# An antibody Fv against a Streptomyces DUF7683 domain-containing protein

The target was a DUF7683 domain-containing protein from Streptomyces: MMMVNRKIYAFSKEDESFVNEIQVPEVSPQVLADVLQVNVENVDYVHDIGPAQALFLERLTGQSLDLTRFDYQLTTLGDDDPEAG

The starting Fv, numbered sequentially along each chain, was: VH: EVQLQESGPSLVKPSQTLSLTCSVTGDSITNYRWSWIRKFPGNKLEYMGYIRSTGRTRYHPSLKSRISITRDTSKNQHYLQLSSVTTEDTATYYCANILYGYWGEGTLVTVSA VL: DIVLTQSPATLSVTPGDSVSLSCRASQSVHEFLHWYQQKSHESPRLLIKYASTSLSGIPSRFSGSGSGTDFTLSINSVETEDFGMYFCQQSASFPYTFGGGTKLEIK

All structures and changes in binding were computed, not measured.

## CDR-H3, CDR-L1 and their neighbours

The first step, heavy Y100R, was predicted to bind much less avidly than the starting design, which remained the reference. In CDR-H3, the tyrosine had rested against target N42, Y45 and H47, whereas arginine kept only Y45. The new charge found no acidic partner, which probably made it a poor fit for this surface.

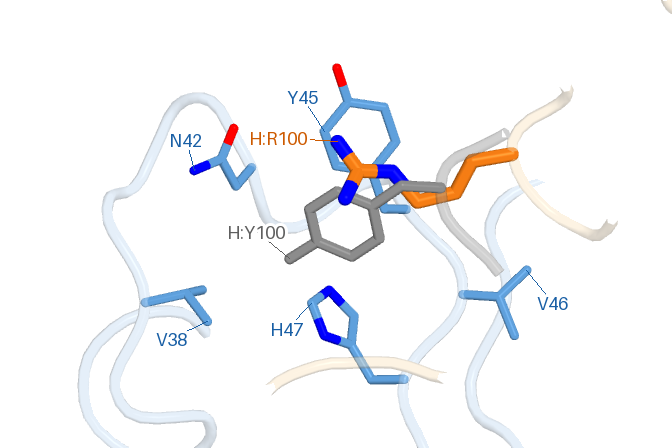
Heavy Y100R near target N42, Y45 and H47, with the old side chain gray, the new one orange and target residues blue. Only one of the repeated predictions is pictured each time, with dashes for its possible hydrogen bonds; only those that persist from model to model count as bonds in the text.

Heavy R33F + heavy Y50F + light F32R + light S93D made predicted binding far weaker. The mutations removed heavy R33's salt bridge to target D48, the heavy Y50 hydroxyl that could bond to target E16, and the light F32 ring against target Y9, F11 and F18. Light S93 had touched target S17. No reliable pose emerged, and the blame could not be divided.

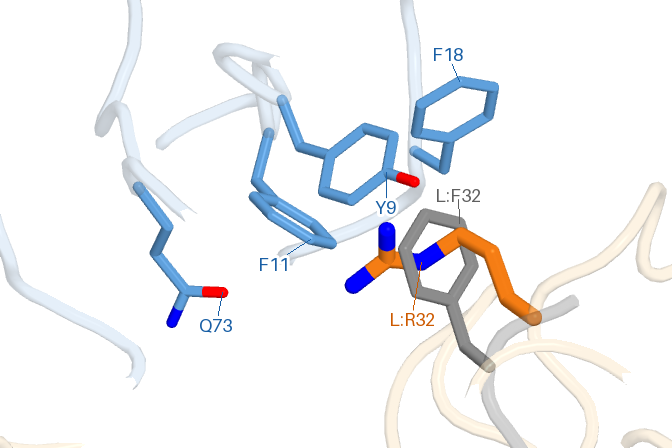
Light F32R near target Y9, F11 and F18.

Computed binding strength for heavy T54S + heavy I98L + heavy L99N + light F32L seemed level with the reference, which was retained. Light L32 covered the same aromatic patch as phenylalanine had. Heavy N99 stayed against target V46 and added a hydrogen bond to its backbone, while heavy Y100 lost target N42 and H47. Heavy 54 and 98 made no lasting contact.

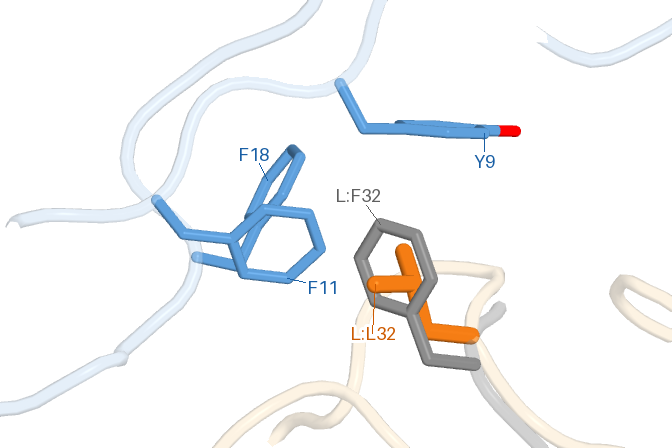
Light F32L beside target Y9, F11 and F18.

Heavy Y32L + heavy Y50Q + heavy Y100P + light T53V left predicted binding about unchanged and was not kept. Heavy L32 reached target Y45 as well as V38, but heavy Q50 lost the bond to target E16. Heavy P100 retained only target Y45, and light V53 only target L77. New bonds from heavy G26 and D27 to target N39 may have offset the losses.

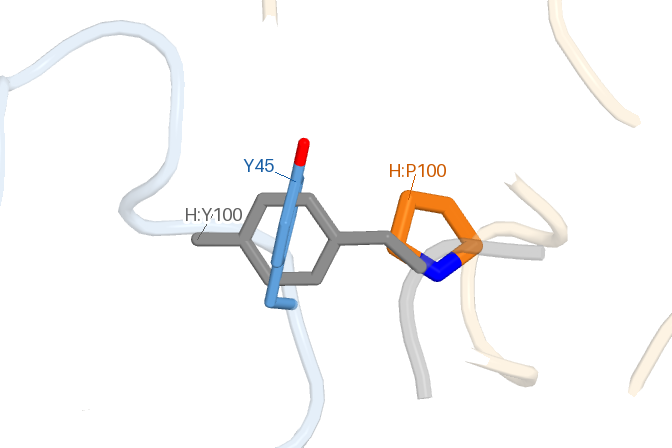
Heavy Y100P near target Y45, with the old binder laid onto the new pose.

With heavy Y100T + heavy Y102V + light E31D + light F32W, the binder was expected to hold the target far less avidly. Heavy Y102 and light E31 had hydrogen-bonded to target Y45 and Y9, respectively. Shorter side chains may have fallen short, or tryptophan may have crowded the aromatic patch, but there was no dependable pose to judge from.

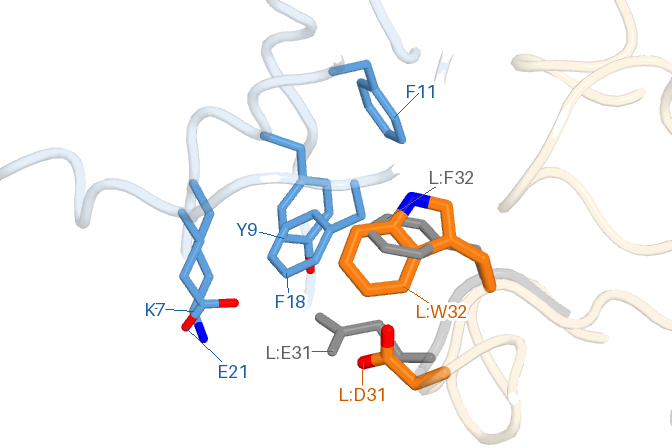
Light F32W + light E31D near target K7, Y9, F11, F18 and E21.

Heavy Y100I made modelled binding stronger and became the reference. Isoleucine gave up target N42 and H47 but lay against Y45 and V46, and heavy V2 also met target Y45, while heavy Y102 lost its bond to that residue. Set beside the arginine result, this suggested that heavy 100 favored a nonpolar side chain and did not need a ring.

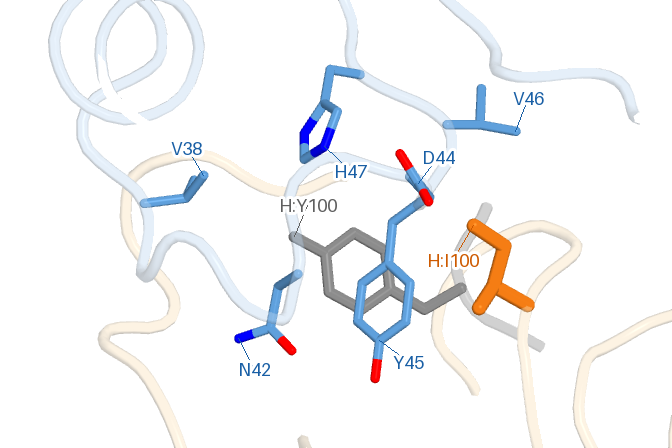
Heavy Y100I beside target N42, Y45, V46 and H47.

Predicted binding strength for heavy I29V + heavy T54D + heavy I100F + light F32L seemed higher than for the reference, and all four mutations were carried forward. Light L32 preserved the aromatic patch contacts, but heavy F100 lost isoleucine's steady packing, and heavy V29 and D54 had no stable partners. The gain may have been indirect: light E31 formed a salt bridge with target K7, and hydrogen bonds returned between heavy Y102 and target Y45 and between the backbones of light A92 and target F18.

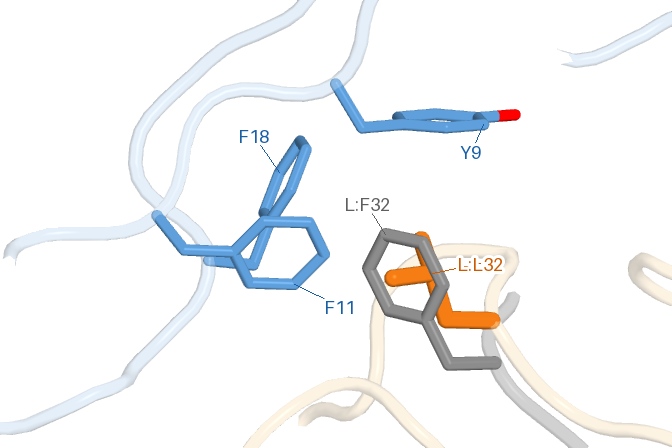
Light F32L against target Y9, F11 and F18.

Heavy R52N + light L32T + light L55N + light S93K sharply weakened predicted binding and gave no trustworthy pose. Asparagine could not replace heavy R52's salt bridge to target D71, and threonine offered the aromatic patch less nonpolar surface than leucine. Either could have mattered, although the changes at light 93, beside target S17, and light 55 could not be excluded.

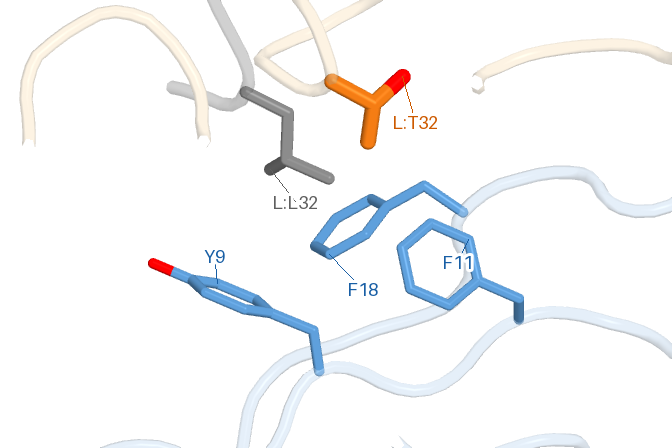
Light L32T near target Y9, F11 and F18.

## CDR-L2 and its surroundings

With light L55M, the binder was predicted to bind about as before, so leucine stayed. Neither side chain held a steady contact with the target, consistent with a neutral exchange of similar nonpolar residues.

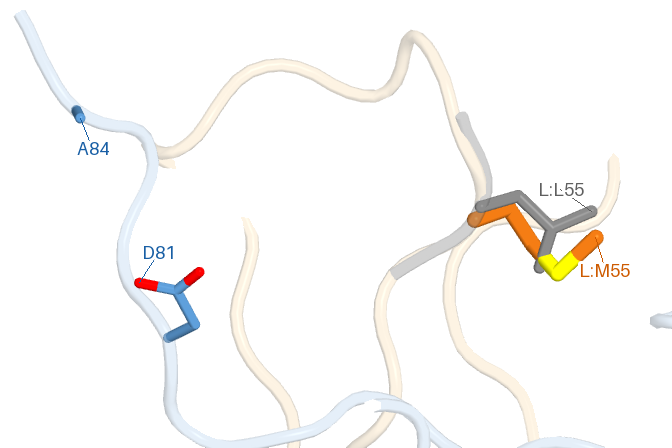
Light L55M near target D81 and A84.

Light S56T made computed binding essentially no different and was set aside. Serine had touched target P82, near the end of the chain, and threonine did not. That peripheral contact apparently contributed little.

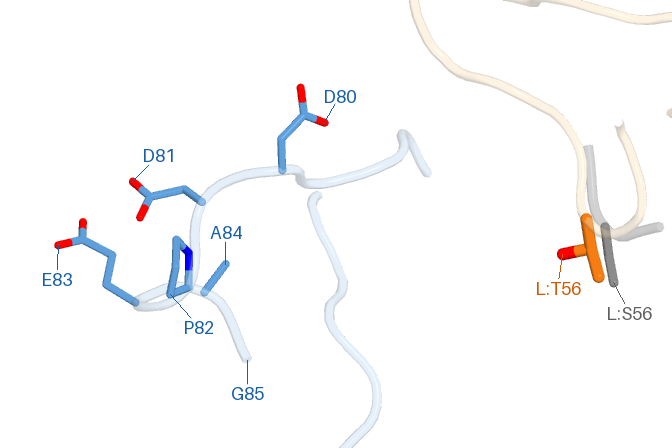
Light S56T beside target residues D80 to G85.

Modelled binding strength for heavy Y102R + light Y50T + light S54V + light Y96H seemed lower than for the reference. Heavy R102 still hydrogen-bonded to target Y45 but no longer packed against it, and heavy Y32 lost target N42 and Y45. Light T50 kept target Y9 and L77 while losing V46 and T75. Light 54 and 96 had little or no contact either way. Thinner packing around target Y45 was one possible cause, but no mutation was isolated.

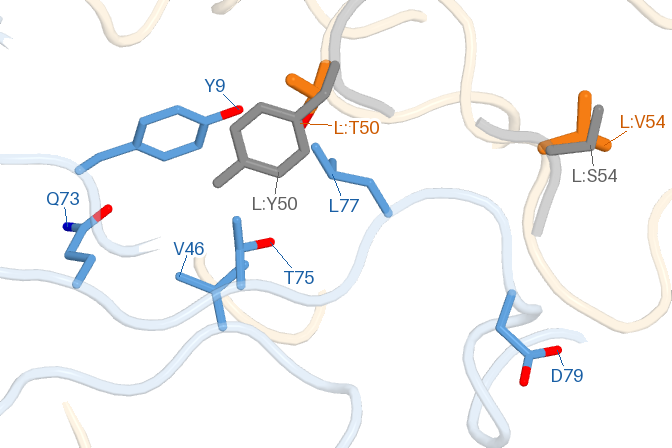
Light Y50T + light S54V near target Y9, V46, T75 and L77.

## The heavy loops around target D48 and E16

Heavy Y32K + heavy W34L + heavy L99N + light L55M strengthened predicted binding, and this variant became the reference. The pose shifted. Heavy L99 had simply packed against target V46; asparagine kept that contact, added a backbone hydrogen bond there, and bonded to target D48 and Q73. Light M55 now reached target Y45, and heavy F100 met target N42. Heavy K32 only grazed target L36 and V38, giving up tyrosine's broader contacts, while heavy L34 had no steady partner.

The polar network around heavy N99 was a plausible source of the gain. However, heavy L99N and light L55M had each appeared in a neutral step, so any benefit probably depended on context.

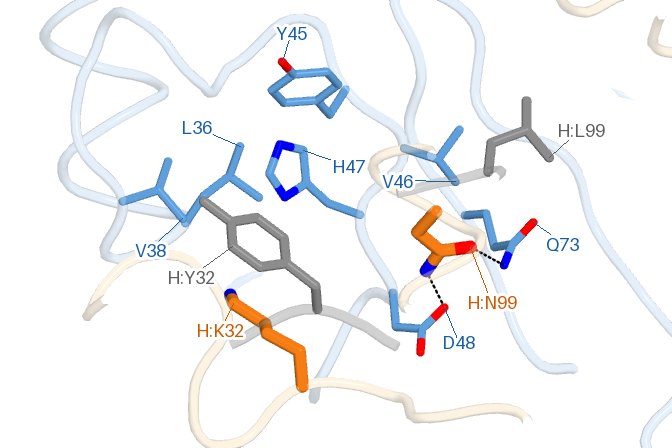
Heavy Y32K + heavy L99N near target L36, V38, V46, D48 and Q73.

With heavy R33Y, the binder was expected to bind less avidly. This CDR-H1 arginine had formed a salt bridge with target D48, which tyrosine scarcely reached. Heavy N99 also lost its bonds to target D48 and Q73, suggesting that the arginine both matched the acid and supported the neighbouring network.

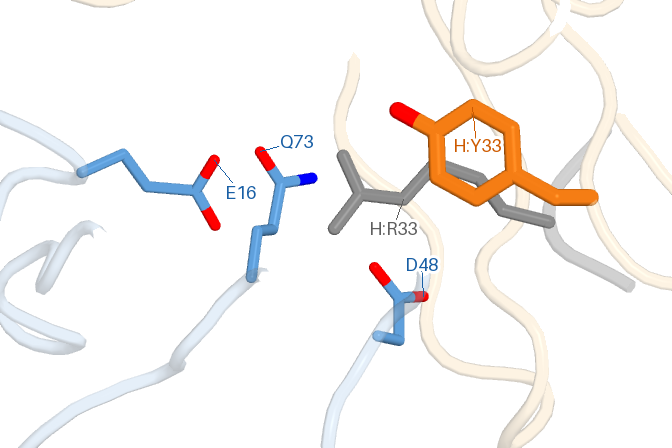
Heavy R33Y near target E16, D48 and Q73.

Heavy N99E made predicted binding weaker. Glutamate still touched target V46 and bonded to Q73, but the bonds to D48 and the V46 backbone disappeared. Asparagine's amide can donate a hydrogen bond to an aspartate, whereas a charged glutamate cannot and would probably be repelled.

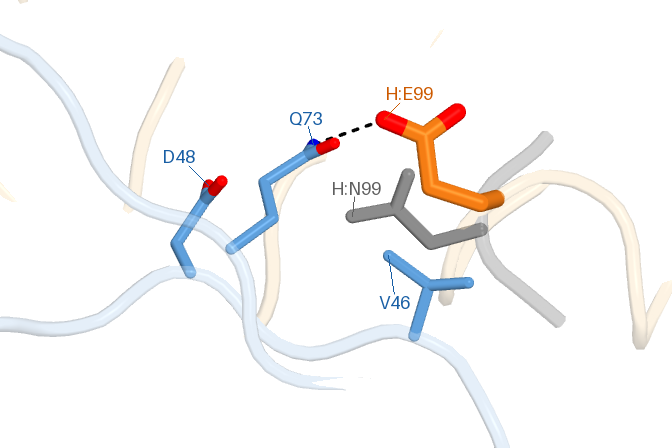
Heavy N99E beside target V46, D48 and Q73.

Computed binding strength for heavy Y50R + heavy R58H + light M55V + light F94K seemed far below the reference. In a shifted pose, heavy R50 left target E16 for a salt bridge with D48, and heavy N99 lost its hydrogen bonds. Heavy H58 did not reproduce arginine's bonds to the backbone of target K13, E14 and D15. Light V55 lost target Y45, while light K94 packed against target E16. The added salt bridge apparently could not compensate for the wider disruption.

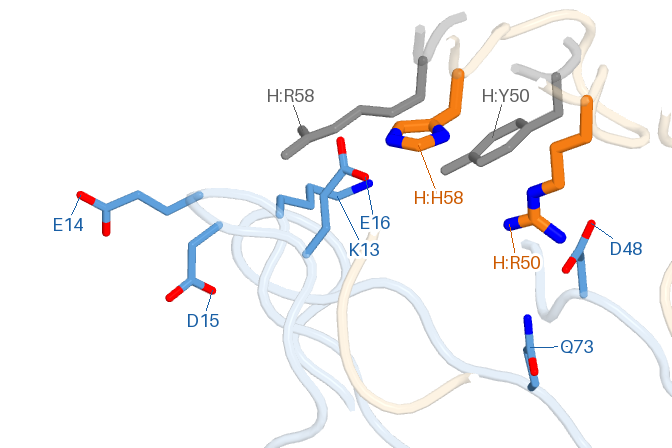
Heavy R58H + heavy Y50R near target K13, E14, D15, E16 and D48.

## CDR-L2 against target Y9 and L77

Light Y50A left predicted binding about unchanged, and tyrosine was retained. The ring had lain against target Y9, V46, T75 and L77, whereas alanine only brushed Y9 and L77. The contacts did not explain this tolerance: a well-packed residue had proved dispensable in the model.

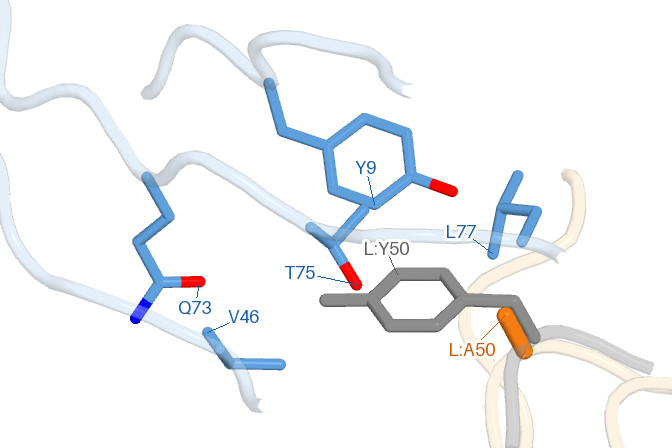
Light Y50A near target Y9, V46, T75 and L77.

## The interface as a whole

The best design carried heavy I29V + heavy Y32K + heavy W34L + heavy T54D + heavy L99N + heavy Y100F + light F32L + light L55M. It was predicted to bind far more strongly than the start, with a confidently modelled interface.

Its sequence was: VH: EVQLQESGPSLVKPSQTLSLTCSVTGDSVTNKRLSWIRKFPGNKLEYMGYIRSDGRTRYHPSLKSRISITRDTSKNQHYLQLSSVTTEDTATYYCANINFGYWGEGTLVTVSA VL: DIVLTQSPATLSVTPGDSVSLSCRASQSVHELLHWYQQKSHESPRLLIKYASTSMSGIPSRFSGSGSGTDFTLSINSVETEDFGMYFCQQSASFPYTFGGGTKLEIK

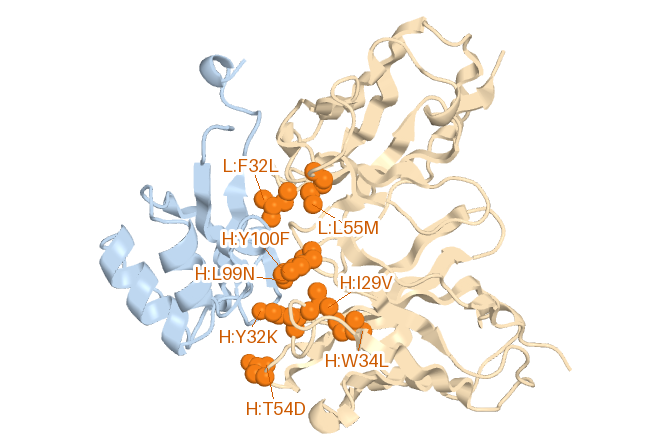
The final complex, with the target pale blue, the binder pale orange and side chains that differ from the start as orange spheres.

The predictions favored arginine at heavy 33 to pair with target D48, and a neutral amide at heavy 99 to bond with target D48 and Q73. At heavy 100 they favored a nonpolar side chain beside target Y45: isoleucine helped on its own, and phenylalanine finally rested against target N42, Y45 and H47. At light 32, leucine or phenylalanine suited target Y9, F11 and F18.

Other contacts looked worth preserving, though none was tested alone. Heavy R52 and R56 paired with target D71, heavy R58 held the target K13–D15 backbone, and heavy Y50 and Y102 bonded to target E16 and Y45, respectively. Light E31 met target K7 and Y9. Light 50, 55 and 56 tolerated the single mutations tried.

The predictions argued most clearly against arginine at heavy 100, an acid at heavy 99 and losing the positive charge at heavy 33. Charged, small polar or very bulky residues at light 32 also looked risky, although that evidence came only from combined mutations.